# Mutating an antibody Fv against a ParE-like toxin

The target is a bacterial ParE-like toxin domain-containing protein.

Target sequence: MKSSTTQRFRERLAALPERIQREARESYRLFLTAPHSSSLRFKRVNRKRPYYSARVGRNYRVLGMLEDVTINWFWIGPHDEYDRLVAALN

Starting Fv, numbered sequentially along each chain: VH: EVQLVQSGAEVKKPGSSVKVSCKASGGTLGLDIVSWVRQAPGQGLEWMGGIVSMFGSANYAQKFQGRVTITADESTSTAYMELSSLRSEDTAVYYCARDQFDSLERTISWGQGTLVTVSS VL: NFMLTQPHSVSESPGKTVTISCTRSSGSIGDRSVYWYQQRPGSAPTTVIYRDDERPSGVPDRFSGSIDSSSNSASLTISGLKTEDEADYYCQSFDRSSGEMVFGGGTKLTVL

The two are predicted to dock like this:
Amino acid sequence: MKSSTTQRFRERLAALPERIQREARESYRLFLTAPHSSSLRFKRVNRKRPYYSARVGRNYRVLGMLEDVTINWFWIGPHDEYDRLVAALN
Amino acid sequence: EVQLVQSGAEVKKPGSSVKVSCKASGGTLGLDIVSWVRQAPGQGLEWMGGIVSMFGSANYAQKFQGRVTITADESTSTAYMELSSLRSEDTAVYYCARDQFDSLERTISWGQGTLVTVSS
Amino acid sequence: NFMLTQPHSVSESPGKTVTISCTRSSGSIGDRSVYWYQQRPGSAPTTVIYRDDERPSGVPDRFSGSIDSSSNSASLTISGLKTEDEADYYCQSFDRSSGEMVFGGGTKLTVL
């Protein structure tokens, strides 16, 4: 499974604390080699559209959309913001 | 400087439906959450439901489940709320409210409100 | 599933300070989830505080928000009261599991 990021994602990431940026890079590397690792919590979050989430460190999440064989990551944020977004999915 | 512009006031008969629109200026709705909140005369604010436009899925307050449908059109940056089987107690001002996840300041913007009057 | 309780009304003189409380019935308040709205008669609500204590651009710094964890409450404080501050004020928080906006009952502020 391939992975890419949007410009908006990269802008959001750059605005986060440096520690979170390092944790995001670590999660990205792990996703490339072991996308189903339990620490990533990689899962589908919408039945109608191919939206997926994964964990970054303890308190952050990323959202992506699967297009063909590539996940395109478009959002990163703290877990409480993620919960509000995902609540509208179910 | 996001503005939300809602459709105009409506007068409806009991048993009919109403569809209120909420158009965002300044770009797409994207991941922003658009909620619908109503206010009956002299009453407080009551959440009806919300949608994430990019996902195309909505959630609803249990009170309105089965009578309300919330949708969004990403191409026009417009959210819609349709309330069916109208009763006199549905007379209220209906607001859209947008949580702006993409903004540097994470605030909630409100539309101007749409008065829906249900009378026989 | 929780409720937010506000006083029905408060009043104070121009130039003074008022505090409006918002008490959460269950679960912890705060954690950047509390919002405050001002609604003048006949007008839509506008946001004066978001995420507990932050002000949107254009809101005067005499508006402030705070959390008291010991009483499980939020407060909106308005200093240097002006007659234009006379309005209804609502607190609101999110139910994390459902994404629902939960509103307080509202507080009518009278500036005498």
């Amino acid at each position: 499974m391939k992975s890419s990021t949007t410009q908006r994602f990269r802008e959001r990431l750059a605005a986060l604390p440096e520690r979170i940026q390092r944790e995001a890079r670590e999660s990205y590397r792990l996703f490339l080699t072991a996308p189903h690792s339990s620490s990533l919590r990689f899962k589908r979050v919408n039945r109608k559209r191919p939206y997926y989430s994964a964990r970054v460190g303890r308190n952050y999440r990323v959202l992506g959309m699967l297009e063909d064989v590539t996940i395109n990551w478009f959002w990163i944020g703290p877990h409480d913001e993620y919960d509000r977004l995902v609540a509208a999915l179910n | 400087e996001v503005q939300l512009v809602q459709s105009g006031a409506e007068v409806k008969k009991p048993g009919s439906s109403v569809k209120v629109s909420c158009k965002a200026s300044g770009g797409t709705l994207g991941l922003d959450i658009v909620s619908w909140v109503r206010q009956a005369p002299g009453q407080g604010l009551e959440w009806m439901g919300g949608i994430v436009s990019m996902f195309g899925s909505a959630n609803y307050a249990q009170k309105f489940q089965g009578r309300v449908t919330i949708t969004a059109d990403e191409s026009t940056s417009t959210a819609y709320m349709e309330l069916s089987s109208l009763r006199s107690e549905d007379t209220a001002v209906y607001y859209c409210a947008r949580d702006q996840f993409d903004s540097l300041e994470r605030t909630i913007s409100w539309g101007q409100g749409t008065l829906v009057t249900v009378s026989s | 599933n929780f409720m937010l309780t506000q006083p029905h009304s408060v009043s104070e003189s121009p130039g003074k300070t008022v505090t409006i409380s918002c008490t959460r019935s269950s679960g912890s308040i705060g954690d950047r989830s509390v919002y405050w709205y001002q609604q003048r008669p006949g007008s839509a609500p506008t946001t004066v505080i978001y995420r507990d204590d932050e002000r949107p651009s254009g809101v005067p710094d005499r508006f402030s928000g705070s959390i008291d964890s010991s009483s499980n409450s939020a407060s909106l404080t308005i200093s240097g009261l002006k007659t234009e501050d006379e309005a209804d004020y609502y607190c609101q928080s999110f139910d994390r599991s459902s994404g629902e906006m939960v509103f307080g009952g509202g507080t009518k502020l009278t500036v005498l």

All structures and binding effects described here are computed predictions, and nothing has been measured.

## Trial 1: heavy-chain V52P, F55L and N59Y

In CDR-H2, V52 rests against target L85 and A88, F55 against target Y51 and L89, and N59 grazes target A87 and A88. The triple mutant comes out far behind the starting design in the prediction and is dropped.

No reliable pose emerges. Proline may distort the loop, and leucine offers less surface than phenylalanine, but the effects cannot be separated.

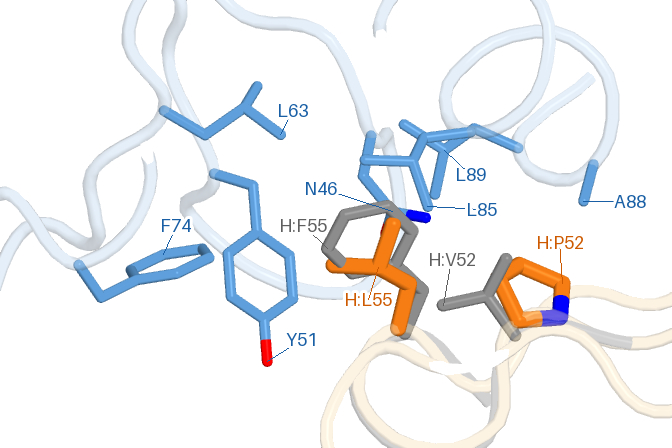
Heavy-chain F55L and V52P overlaid on the starting pose, with old side chains gray, new ones orange, and target residues including Y51, L85 and L89 blue. These views use one predicted model apiece and draw its polar contacts as dashes; the discussion ignores those that don't recur across predictions.

## Trial 2: heavy-chain F101H and light-chain D52N

Heavy-chain F101 lies against target E81, R84 and L85 and makes a backbone hydrogen bond to R12. Light-chain D52 has no consistent target contact. The pair is predicted to impair binding, so the starting design remains the baseline.

The modelled complex is too uncertain to show why.

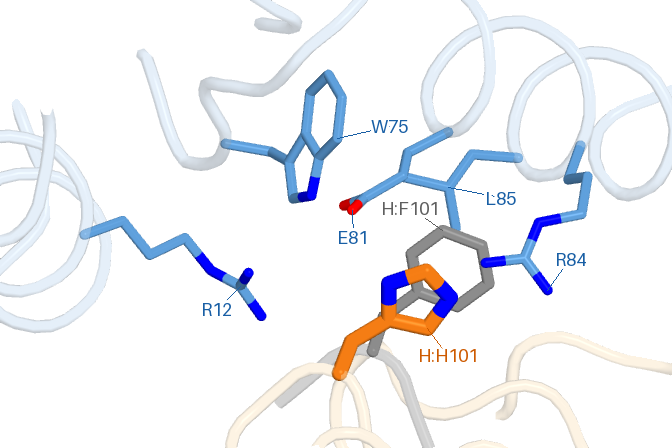
Heavy-chain F101H among target R12, W75, E81, R84 and L85.

## Trial 3: heavy-chain F101H and light-chain R32Q

Histidine again replaces the phenylalanine beside target E81, R84 and L85, now with a mutation at light-chain R32, which has no stable partner on the target. This design is far more likely to bind, by the model, and becomes the baseline.

Heavy-chain H101 hydrogen-bonds to target W75, light-chain Q32 meets target D80, and heavy-chain F55 gains contacts with target R49, F74 and L85. Since F101H also appears in trial 2, its companion mutation evidently matters.

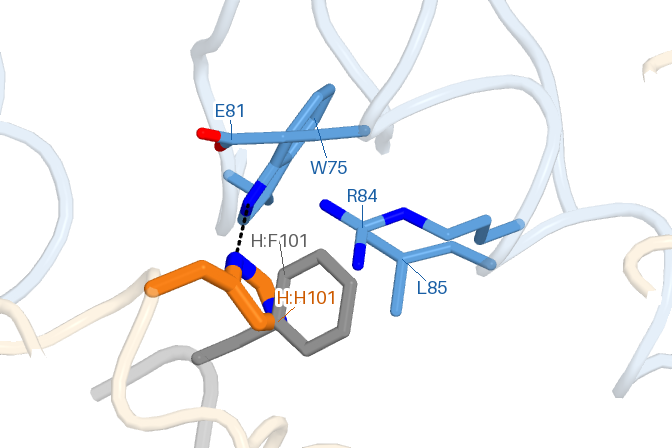
Heavy-chain F101H beside target W75, E81, R84 and L85.

## Trial 4: light-chain Y35W and R96H

Light-chain Y35 hydrogen-bonds to target R84, while light-chain R96 forms a salt bridge with target D83. Predicted binding is sharply impaired, and neither mutation is kept.

There is no dependable pose to inspect. Both polar links are plausibly at risk, as tryptophan lacks tyrosine's hydroxyl and histidine is shorter than arginine and mostly neutral.

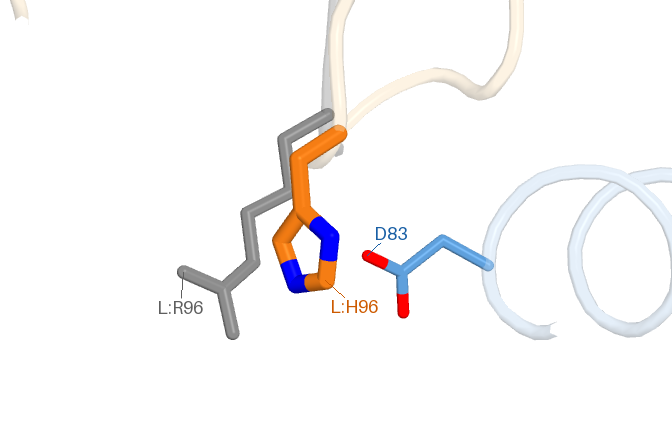
Light-chain R96H near target D83, overlaid on the baseline pose.

## Trial 5: heavy-chain H101F and L104M, light-chain F94I

Heavy-chain H101 contacts target R12, W75 and L85, heavy-chain L104 brushes target E11 and A15, and light-chain F94 leans on target R84. The variant falls far behind in the prediction, and the baseline stands.

Its placement is unresolved. Losing the histidine's hydrogen bond or the flat ring against target R84 could each contribute.

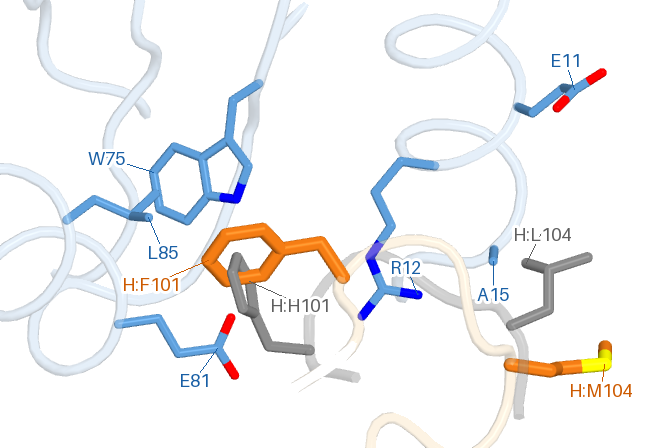
Heavy-chain H101F and L104M overlaid on the baseline pose, near target E11, R12, A15 and W75.

## Trial 6: heavy-chain L31I and F55Q, light-chain S33Y

Heavy-chain L31 touches target F74 and W75, and heavy-chain F55 covers target Y51, F74, L85 and L89. Light-chain S33 hydrogen-bonds to target D80. By the model, this combination is much less likely to bind, so it is set aside.

Without a trustworthy pose, the reasons are tentative. Polar glutamine seems a poor match for a hydrophobic patch, and tyrosine may not fit where serine does.

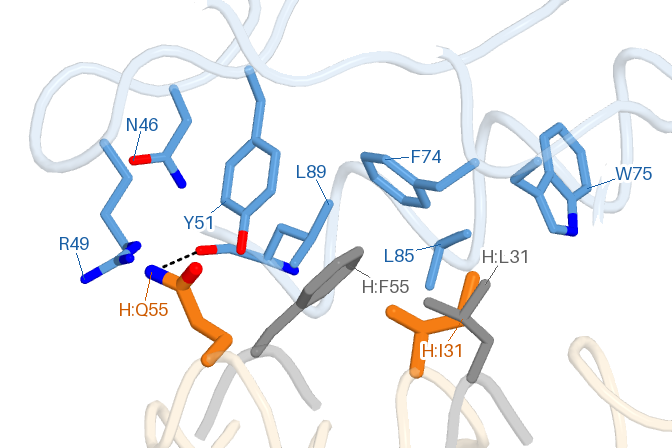
Heavy-chain F55Q and L31I with target Y51, F74, W75, L85 and L89.

## Trial 7: heavy-chain H101F and T107E

Heavy-chain H101 both touches and hydrogen-bonds to target W75, whereas heavy-chain T107 makes no lasting contact. The mutations are predicted to impair binding greatly and are discarded.

The restored phenylalanine returns to target E81, R84 and L85, leaving W75, and light-chain R51 loses its salt bridge to target D80. This suggests that engaging W75 is useful, although the new glutamate, still away from the target, could act indirectly.

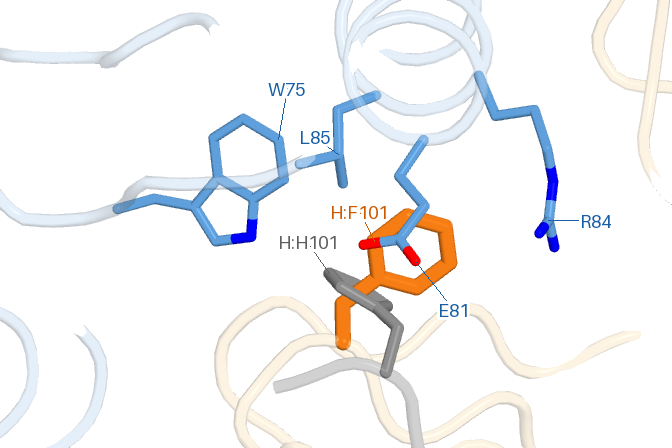
Heavy-chain H101F next to target W75, E81, R84 and L85.

## Trial 8: heavy-chain R106W and light-chain F94S

Heavy-chain R106 pairs with target E81 but also sits near the target's positive R12. Light-chain F94 lies against target R84. The prediction puts this variant far behind, leaving the baseline unchanged.

The tryptophan settles on target G77, P78 and E81, and the serine still touches R84. However, E81 loses its salt bridges to heavy-chain 106 and light-chain R51, and heavy-chain H101 leaves target W75. The new packing apparently cannot cover these costs.

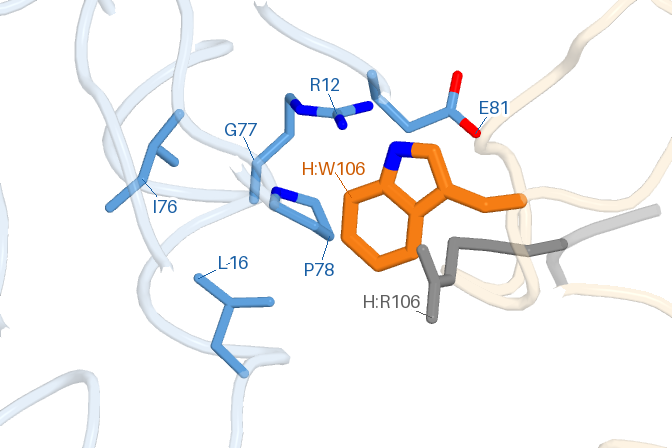
Heavy-chain R106W near target R12, G77, P78 and E81, with the baseline binder overlaid on the variant's pose.

## Trial 9: heavy-chain Q100L, light-chain D52N and M101E

None of the three original residues touches the target consistently. The variant comes out ahead in the prediction, and all three mutations enter the baseline.

Only light-chain E101 makes a direct contact, a salt bridge with target R84. Elsewhere, heavy-chain D102 pairs with target R12 and light-chain Q32 hydrogen-bonds to target D83. The added charge pairing is a likely explanation, though no mutation is tested alone. Heavy-chain H101 loses its hydrogen bond to target W75, so that bond appears dispensable.

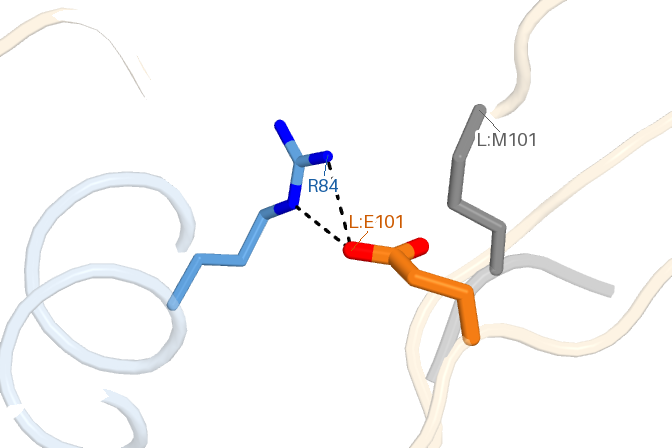
Light-chain M101E and target R84.

## Trial 10: heavy-chain S57F and light-chain E101G

Heavy-chain S57 hydrogen-bonds to the target backbone at A88 and N90, and light-chain E101 pairs with target R84. Replacing both makes binding far less likely, by the model, and the baseline is retained.

The phenylalanine reaches target L89 but has no hydroxyl for those bonds, while glycine gives up the salt bridge. Either loss could outweigh the hydrophobic gain.

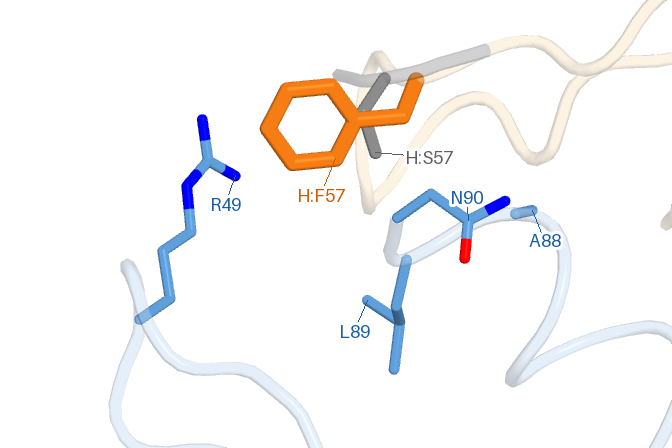
Heavy-chain S57F with target R49, A88, L89 and N90.

## Trial 11: heavy-chain V52Y and light-chain F94Y

Heavy-chain V52 nestles against target L85 and A88, and light-chain F94 now spans target D83, R84 and A87. The model predicts a large impairment of binding, so neither tyrosine stays.

No clear pose is found. Both sites press on the same target helix, where a much larger side chain, or even an extra hydroxyl, may lack room.

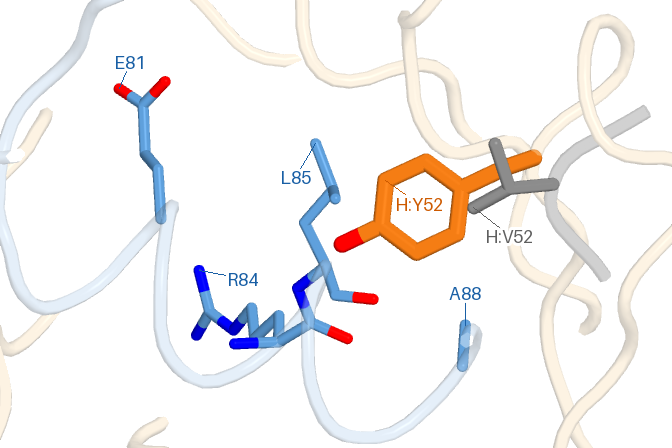
Heavy-chain V52Y beside target E81, R84, L85 and A88.

## Trial 12: heavy-chain S57F and light-chain E101Q

Phenylalanine again replaces the serine bonded to target A88 and N90, while the glutamate paired with target R84 becomes its neutral counterpart. This design lands far behind in the prediction and is dropped.

The ring touches target K48 and L89, and glutamine only skims R84. Keeping glutamate's size does not rescue the design, which points to the missing charge, the serine replacement, or both.

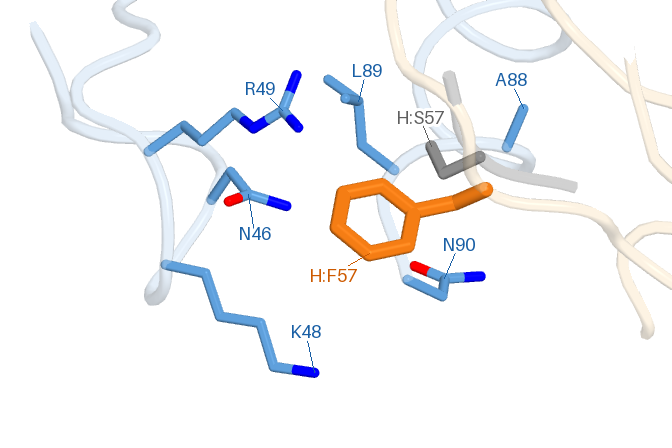
Heavy-chain S57F near target K48, A88, L89 and N90.

## Trial 13: heavy-chain I33F, V52L and S57Y

Heavy-chain I33 and V52 together cover target R84, L85 and A88, and heavy-chain S57 bonds to the nearby target backbone. Enlarging all three is predicted to impair binding severely, and the baseline holds.

The model cannot place this variant reliably. Crowding against the target helix is a reasonable guess, consistent with trial 11.

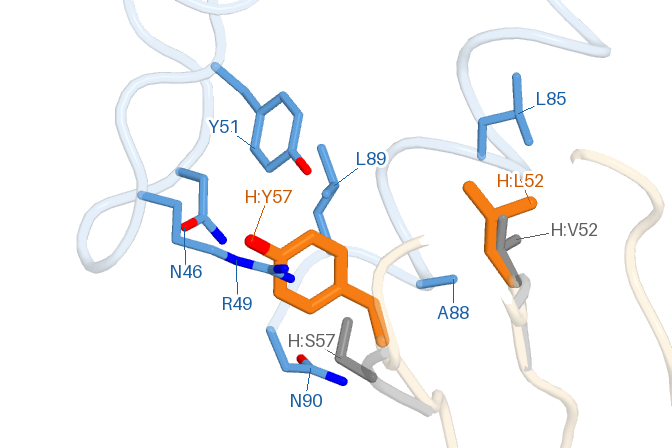
Heavy-chain S57Y and V52L overlaid on the baseline pose, near target L85, A88, L89 and N90.

## Trial 14: heavy-chain H101Y and light-chain R96K

Heavy-chain H101 sits against target W75, E81 and L85, with a backbone hydrogen bond to R12. Light-chain R96 pairs with target D83. The mutations are predicted to improve binding, and both join the baseline.

Tyrosine spreads across target W75, G77, P78 and E81, while lysine preserves the D83 salt bridge. The larger ring's packing may explain the gain, despite the loss of that backbone bond and of heavy-chain R106's salt bridge to target E81. Lysine could also contribute.

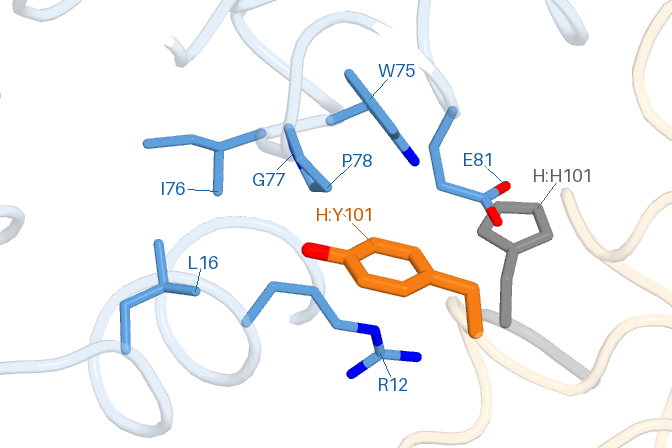
Heavy-chain H101Y among target R12, W75, G77, P78 and E81.

## Trial 15: heavy-chain F55V and D102G

Heavy-chain F55 covers target Y51, F74, L85 and L89, and heavy-chain D102 forms salt bridges with target R8 and R12. The double mutant is much less likely to bind, by the model, and is not carried forward.

Valine reaches only Y51 and L89 of that patch, and glycine hardly meets R12. Reduced hydrophobic coverage and lost charge pairing are both plausible causes.

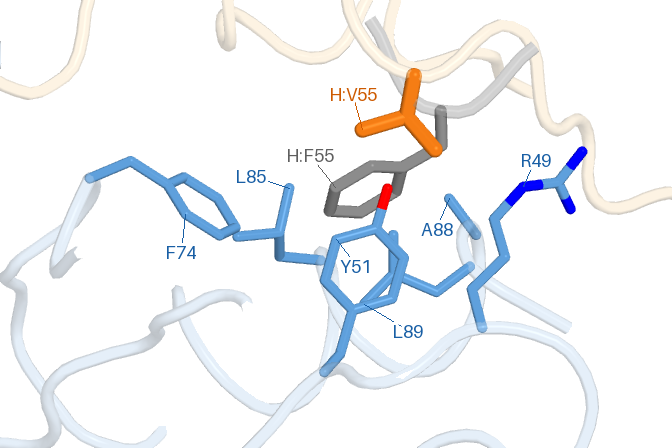
Heavy-chain F55V with target Y51, F74, L85 and L89.

## Trial 16: light-chain Q32N and R51E

Light-chain Q32 touches target D80 and hydrogen-bonds to D83. Light-chain R51 rests on target P78 and pairs with D80 and E81. In the prediction the variant comes out far behind, so the baseline stays.

The shorter asparagine loses steady contact, and glutamate merely grazes target P78. The reversed charge is probably repelled by this acidic surface, though shortening the glutamine may matter too.

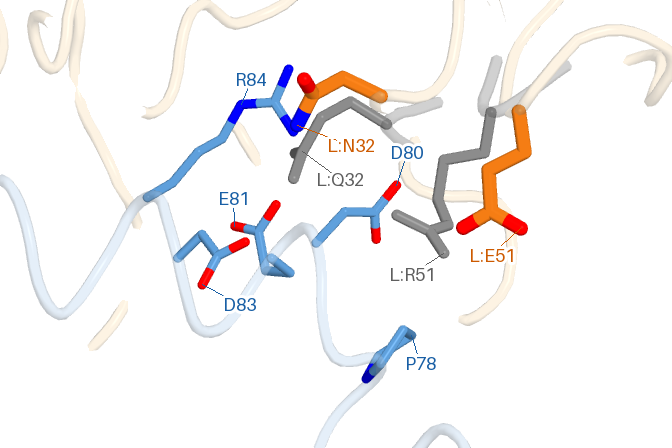
Light-chain R51E and Q32N near target P78, D80, E81 and D83.

## The resulting design

The best design is the one from trial 14, which comes out far ahead of the start in the prediction and has a confidently modelled interface. It carries heavy-chain Q100L and F101Y with light-chain R32Q, D52N, R96K and M101E.

Final sequence: VH: EVQLVQSGAEVKKPGSSVKVSCKASGGTLGLDIVSWVRQAPGQGLEWMGGIVSMFGSANYAQKFQGRVTITADESTSTAYMELSSLRSEDTAVYYCARDLYDSLERTISWGQGTLVTVSS VL: NFMLTQPHSVSESPGKTVTISCTRSSGSIGDQSVYWYQQRPGSAPTTVIYRNDERPSGVPDRFSGSIDSSSNSASLTISGLKTEDEADYYCQSFDKSSGEEVFGGGTKLTVL

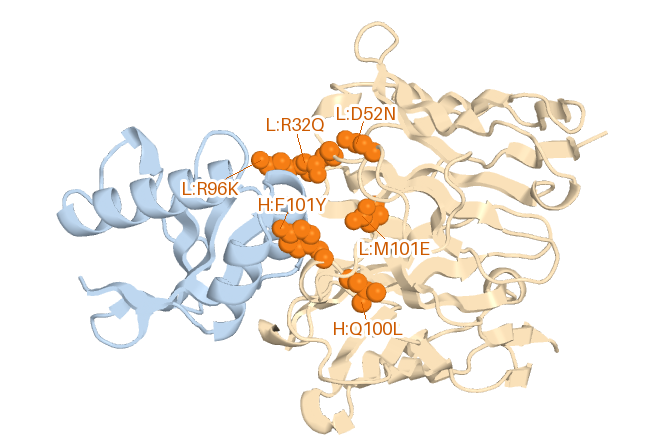
The whole final complex, with the target pale blue, the binder pale orange and side chains that differ from the start as orange spheres.

## What this target wants from a binder

The predictions favor hydrophobic cover over target Y51, F74, W75, L85, A88 and L89. The heavy chain supplies it through aliphatic L31, I33 and V52, along with M54 and the broad ring of F55. Tyrosine at heavy-chain 101 extends the packing to target P78, and a small hydroxyl side chain at heavy-chain 57 suits the target's C-terminal backbone.

Around that core, they favor matched charges. Acidic heavy-chain D102 meets target R8 and R12, and acidic light-chain E101 meets target R84, which light-chain Y35 and F94 also contact. The target's acidic D80, E81 and D83 take positive side chains at light-chain 51 and 96, plus hydrogen bonds from light-chain Q32 and S33.

Because the mutations come in groups, lessons about single positions remain inferences. Still, the predictions disfavor designs that add bulk at heavy-chain 33, 52 or 57, remove the ring at heavy-chain 55 or light-chain 94, or neutralize or reverse the charges that pair with the target.